Biochemist: The target is a DinB-like domain-containing protein from Bacteroidota: MEENWSILAHNRAIYSHFLNHFTLEQLNTVPKGFNNNIIWNVAHALVTQQLIMYGMSGVTPLVPKEWIDAYKKGTKPEGDVTHEHVDQIDKALFSSLDQLKDDLGSNLFKNFQLYTTSSKMELKSIETAFPFILFHDGIHIGSVLSLAKLV

The starting design is a 67-residue minibinder: SLPFFSDEEKLELFPLYYRAAAPMMSPEQRREYEQFLDKVRAVLASGDPEAMAALDREVERLEEKLF

This is the structural model for those sequences.
């Protein structure tokens, strides 16, 4: 659990670096052949972690419902986001990470419902969901690495 | 926050993601992720924009198939 949290912290620093290394225009750019942009991938990774860990435990996610609706699986950018929104995402990357450390030390996730992935993998607990979230981060970091080369 | 990472350093994190998730994966799922990692390395080395867009399609496919 501590090791997985430390890996997640690494991922959040990588995402924050991308948000702070590019202009607002670059973060909003959907390059030819892509269906999304840098800000979408970062926000999507954040929202997905929140939905799986908090949502599947019957606990209110730490991000606004508006972000969940905008960035959950199956969405794509529907217009440019503001600098203020990017800043809010960036702050949430770390505030949610810090709160998760405390929440993992509690019984908050004890009622984690069985989550069955599209591949029929059964995530039965927060302990099995956590590695899956890190794997999910990895594929979206791969996408952001490509995006970063083209914007 | 953590220090900035080069592309090579970011790629060094990919085995950690795989190692964390691999015990819960079928052999087919493990092969899918290994192929994805190889594609990321090849795409970043080539710098080809069409290959980068194809990698983004692969991310969408993996999201749909595995998550």
């Amino acid at each position: 659990m501590e090791e997985n949290w430390s890996i997640l912290a690494h991922n959040r620093a990588i995402y924050s670096h991308f948000l702070n290394h590019f202009t607002l225009e670059q973060l909003n750019t959907v390059p030819k052949g892509f269906n999304n942009n840098i800000i979408w991938n970062v926000a999507h990774a954040l929202v997905t972690q929140q939905l799986i860990m908090y949502g599947m435990s019957g606990v209110t996610p730490l991000v606004p419902k508006e972000w969940i609706d905008a960035y959950k699986k199956g969405t794509k950018p529907e217009g440019d986001v503001t600098h203020e929104h990017v800043d809010q995402i960036d702050k949430a990357l770390f505030s949610s990470l810090d709160q998760l450390k405390d929440d993992l030390g509690s019984n908050l996730f004890k009622n984690f419902q069985l989550y069955t992935t599209s591949s029929k993998m059964e995530l039965k607990s927060i302990e099995t969901a956590f590695p899956f979230i890190l794997f999910h981060d990895g594929i979206h970091i791969g996408s952001v690495l490509s995006l970063a080369k083209l914007v | 926050s953590l220090p900035f990472f080069s592309d090579e350093e970011k790629l060094e994190l990919f085995p950690l993601y795989y190692r964390a998730a691999a015990p819960m994966m079928s052999p087919e799922q493990r092969r899918e992720y290994e192929q994805f990692l190889d594609k990321v390395r090849a795409v970043l080395a080539s710098g080809d924009p069409e290959a980068m867009a194809a990698l983004d399609r692969e991310v969408e496919r993996l999201e749909e198939k595995l998550f």

Where do they meet?

Structural biologist: The binder's three helices lie across a mostly helical face of the target. It includes a stretch from I7 to H21, another from T128 to L150, and loops carrying F34, S118 and S119. Every structure and binding change here is a computed prediction, unconfirmed by measurement.

Biochemist: Can F4->Y be regarded as beneficial for engaging the target?

Structural biologist: No, it is predicted to be inconsequential. Either ring, in the binder's opening loop, rests against target H17, and the hydroxyl finds no partner. F4 stays.

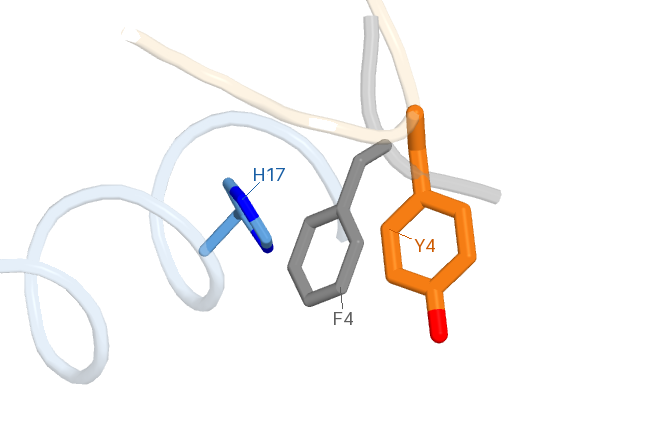
F4->Y beside target H17, with the old side chain gray, the new one orange and target residues blue. Each close-up shows one of several predicted models, with close polar atoms joined by dashes; the discussion ignores those that don't recur across predictions.

Biochemist: Does F5->I cost us anything in binding?

Structural biologist: No, predicted binding holds. In the same loop, phenylalanine lies against target H10 and I14, whereas isoleucine only grazes I14. That packing seems to matter little, and we keep F5.

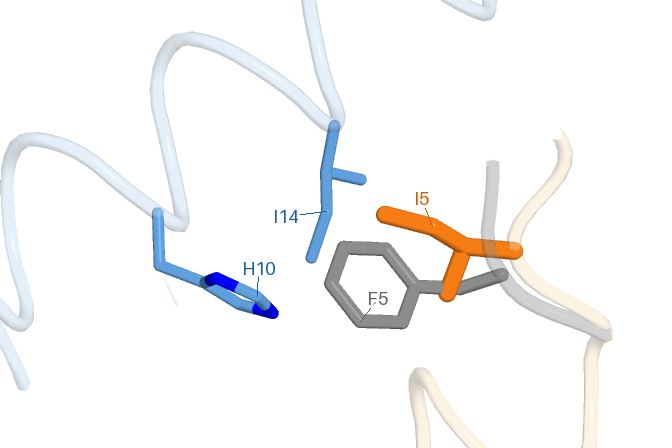
F5->I with target H10 and I14.

Biochemist: Is complex formation favoured or disfavoured by M52->P?

Structural biologist: Strongly favoured in the prediction. Early in helix 3, proline retains methionine's contacts with target S146, K149 and L150 and adds a backbone hydrogen bond to S146. Binder F14, F36 and V43 gain packing, although binder D7 loses its salt bridge to K149. A compact, rigid residue may let the helices seat better. This becomes the working design.

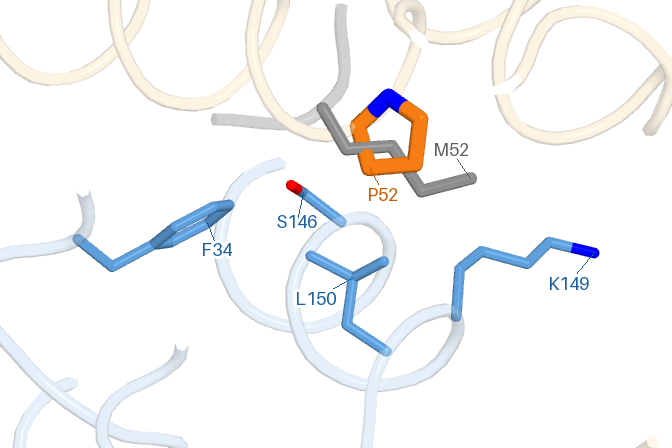
M52->P with target F34, S146, K149 and L150.

Biochemist: On that background, is F36->M beneficial?

Structural biologist: No, it is predicted to be detrimental. From helix 2, phenylalanine covers target I139 and G142, while methionine reaches only I139. Glycine leaves a hollow on a helix surface, which a broad ring probably fills better. F36 stays.

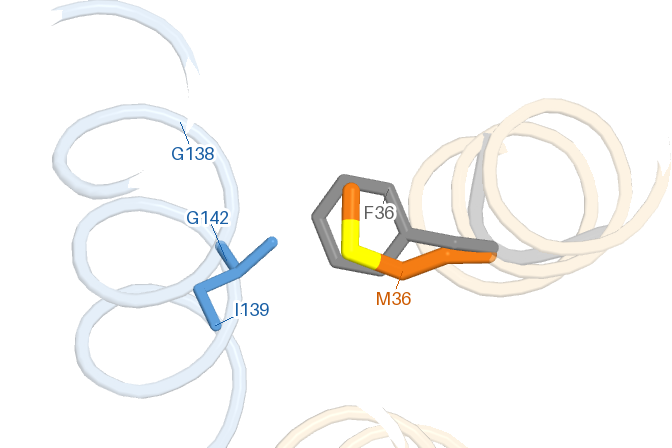
F36->M with target G138, I139 and G142.

Biochemist: Do we lose any binding with L13->F?

Structural biologist: No loss is expected, and no gain. Both side chains touch target H10 from helix 1, and the larger ring reaches nothing new. We keep leucine.

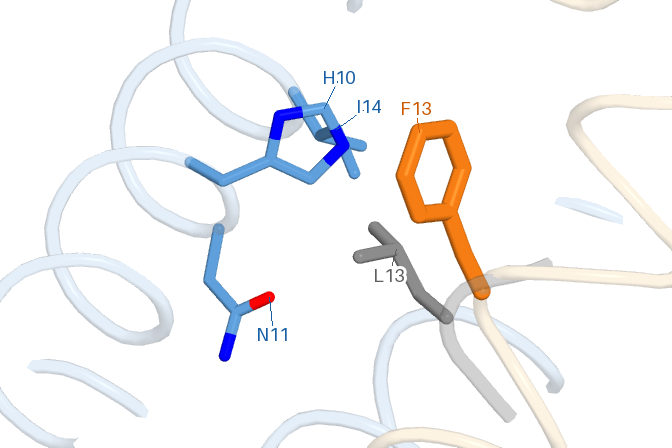
L13->F with target H10, N11 and I14.

Biochemist: Does L66->I favour or disfavour the complex?

Structural biologist: Neither, as modelled. At the end of helix 3, both residues contact target F135 and hydrogen-bond through their backbone to T117 and S119. Isoleucine adds a bond between main chains at S119, to no evident benefit. L66 remains.

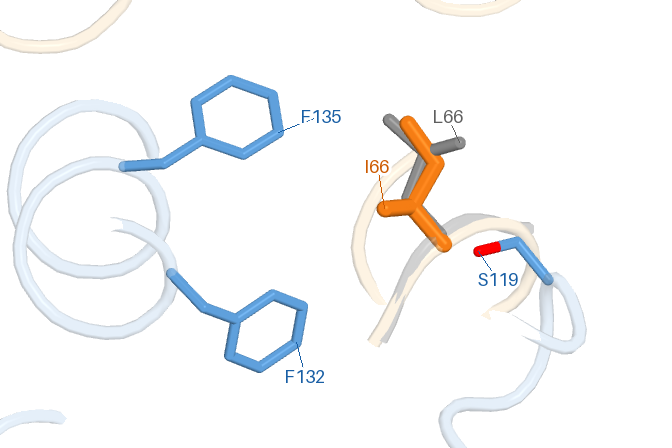
L66->I with target S119, F132 and F135.

Biochemist: Would F14->L help engagement?

Structural biologist: No, it is predicted to be severely detrimental. The phenylalanine in helix 1 spans target G138, I141 and L145, and leucine retains only G138. Being hydrophobic is apparently insufficient without the ring's reach. F14 stays.

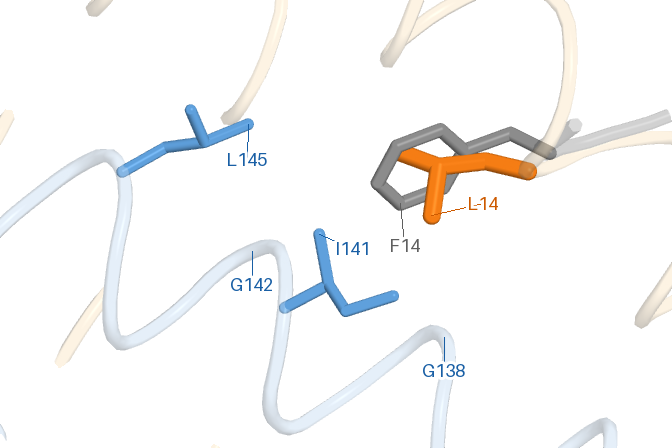
F14->L with target G138, I141, G142 and L145.

Biochemist: Is there a binding cost to Q29->L?

Structural biologist: No, it gains predicted binding. This helix 2 position trades a hydrogen bond to target S119 for packing against M121, which binder M25 now touches too. Some packing by binder Y33 and F67 goes. An exposed hydrogen bond competes with water, so covering a methionine plausibly pays more. L29 joins P52 in the working design.

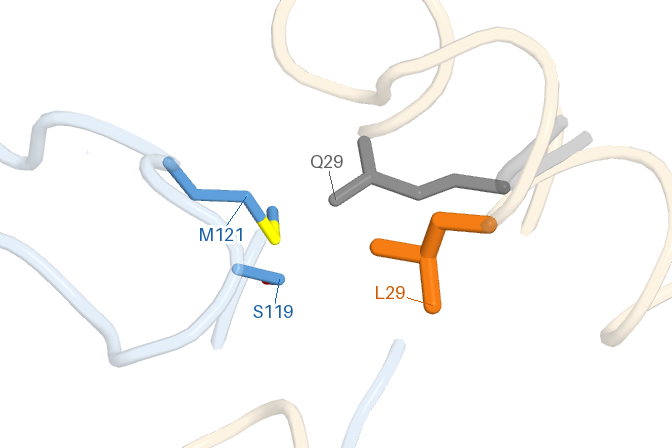
Q29->L with target S119 and M121.

Biochemist: How does complex formation respond to L2->P?

Structural biologist: It is predicted to be unaffected. Leucine in the opening loop lies against target H17, F18 and H21, while proline merely brushes H21. As at position 5, packing from this loop looks dispensable. We keep L2.

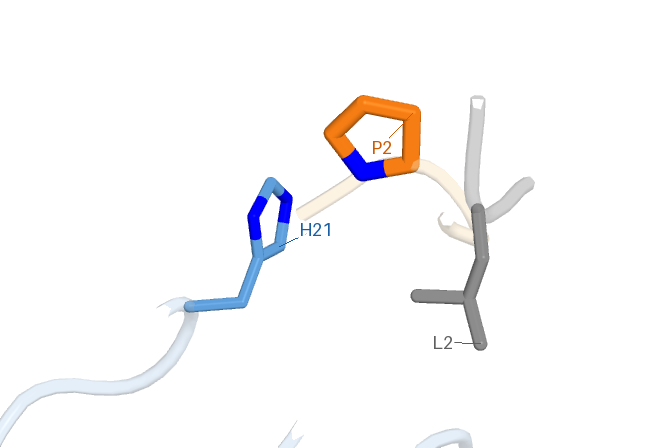
L2->P near target H21, with the old binder laid onto the new pose.

Biochemist: Can E63->T be considered beneficial?

Structural biologist: No, the prediction is detrimental. From helix 3, glutamate hydrogen-bonds to target H44, H136 and H140. Threonine loses those bonds and hardly reaches K73, I139 and H140. The histidine cluster probably needs a long side chain that accepts hydrogen bonds, so E63 stays.

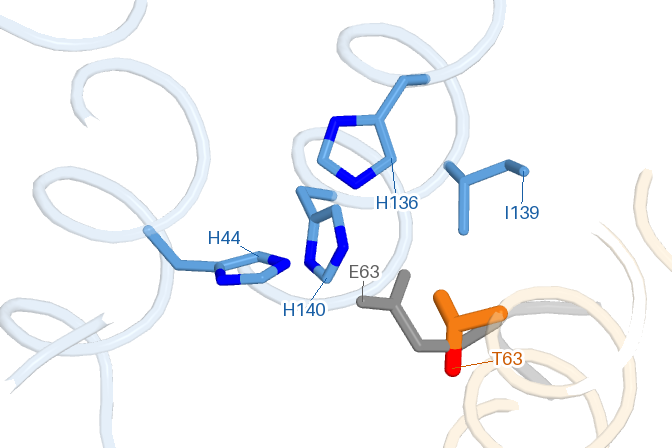
E63->T with target H44, H136, I139 and H140.

Biochemist: With L29 in place, does L66->I cost anything?

Structural biologist: No, computed binding holds again. Leucine now sits against target F132, F135 and I139, and isoleucine exchanges I139 for H136. The patch seems to accept either shape, and leucine is retained.

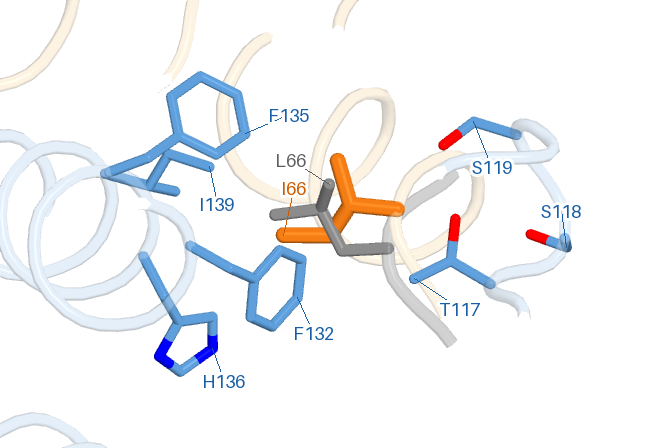
L66->I with target T117, S118, S119, F132, F135, H136 and I139.

Biochemist: Is the complex favoured or disfavoured by P52->T?

Structural biologist: Disfavoured, according to the prediction. Threonine keeps the backbone hydrogen bond to target S146 and the packing with S146, K149 and L150, so the contacts don't explain it. Proline's lead over both threonine and methionine may come from its ring restraining the start of the helix. P52 stays.

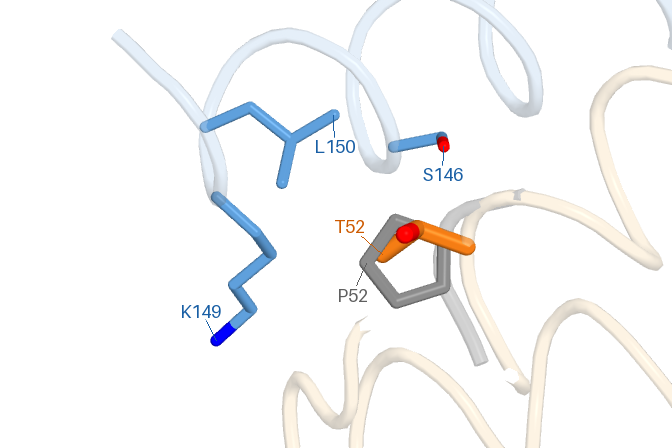
P52->T with target S146, K149 and L150.

Biochemist: Does F36->I benefit engagement?

Structural biologist: No, it is predicted to be very detrimental. Isoleucine loses target G142 and scarcely meets I139, while binder P52, L55 and V59 also shed contacts. Together with methionine's result, this suggests the hollow needs a long, flat side chain, and a short, branched one suits it even less. We keep F36.

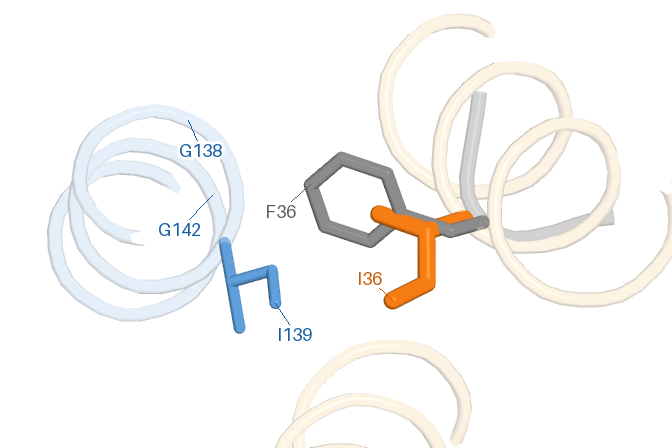
F36->I with target G138, I139 and G142.

Biochemist: Do we pay anything for F67->E?

Structural biologist: No, binding is expected to hold. The binder's terminal phenylalanine touches target T48, K73 and H136, and glutamate keeps only K73. Binder E63 also loses its bond to H44. The ring appears unnecessary, but glutamate offers no advantage, so F67 remains.

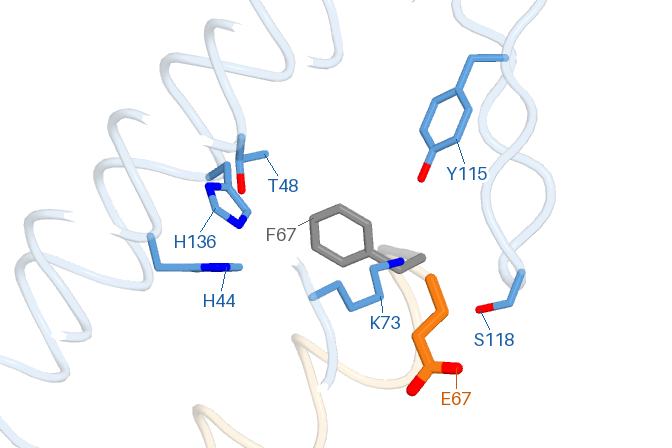
F67->E with target H44, T48, K73, Y115, S118 and H136.

Biochemist: Is complex formation favoured or disfavoured by L55->W?

Structural biologist: Heavily disfavoured in the model. Leucine in helix 3 fits against target G142 and S146. Tryptophan keeps those, adds F34 and S143, and hydrogen-bonds to S143. However, binder P52 loses its backbone bond to S146, and contacts shift as far away as the opening loop. The bulky ring may wedge the binder out of position despite touching more. L55 stays.

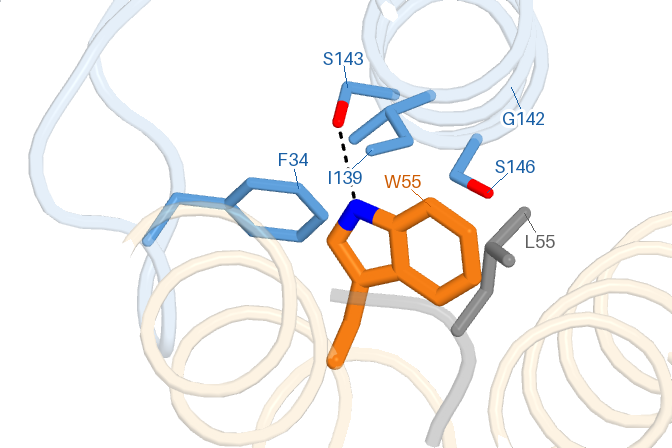
L55->W with target F34, I139, G142, S143 and S146.

Biochemist: Can F67->H be regarded as beneficial?

Structural biologist: No, it is inconsequential as computed. Histidine keeps target K73, gives up T48, and replaces packing on H136 with a hydrogen bond. Since glutamate is tolerated too, this terminal side chain probably contributes little. We keep F67.

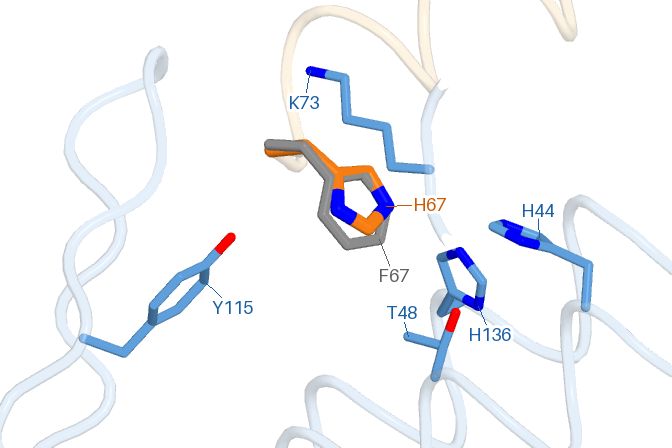
F67->H with target H44, T48, K73, Y115 and H136.

Biochemist: Does K10->L cost us binding?

Structural biologist: No, predicted binding improves. Both residues meet target L145 from helix 1. Elsewhere, binder F5 gains target H17 and binder L44 loses L145, so contacts offer little explanation. Leucine may simply suit a nonpolar neighbour better than charged lysine does. L10 enters the working design.

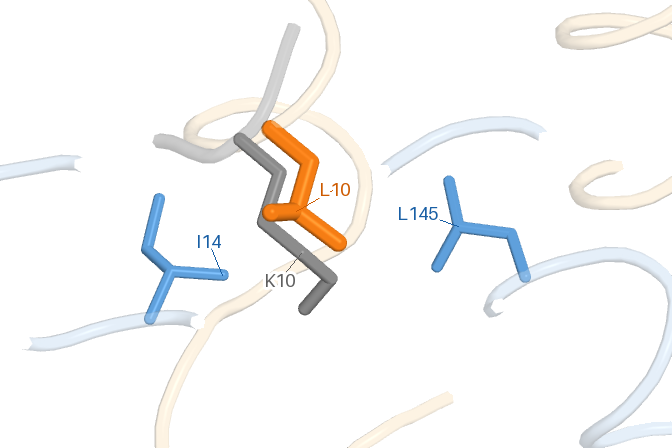
K10->L with target I14 and L145.

Biochemist: Which design comes out best overall?

Structural biologist: The one carrying K10->L/Q29->L/M52->P, which is predicted to bind far better than the start, with a confidently modelled interface: SLPFFSDEELLELFPLYYRAAAPMMSPELRREYEQFLDKVRAVLASGDPEAPAALDREVERLEEKLF

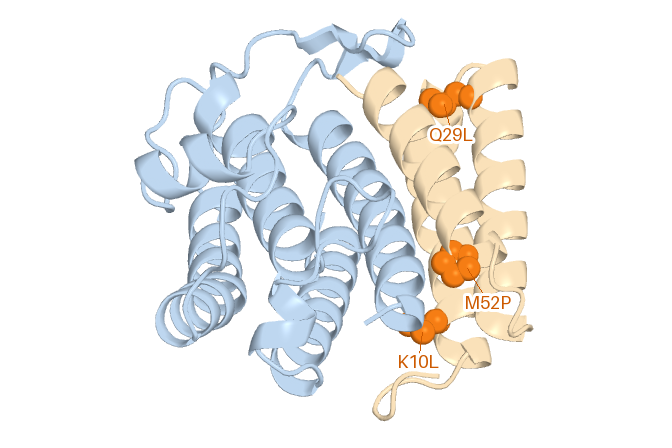
The final complex, with the target pale blue, the binder pale orange and the side chains of K10->L/Q29->L/M52->P as orange spheres.

Biochemist: So what does this target want from a binder?

Structural biologist: The predictions favour phenylalanines at binder positions 14 and 36, over target G138 and G142, and glutamate at 63, facing target H44, H136 and H140. They favour proline at 52, beside target S146, and leucine at 55 rather than something as bulky as tryptophan. Leucines at 10 and 29 suit target L145 and M121. Binder Y17 also makes extensive contact, including a hydrogen bond to target N11, but no mutation tests its importance.

Binder positions 2, 4, 5, 13, 66 and 67 tolerate the substitutions tried without gaining from them. The changes to avoid, on these predictions, are replacing either central ring with an aliphatic side chain, shortening the glutamate, giving up the proline or overfilling position 55.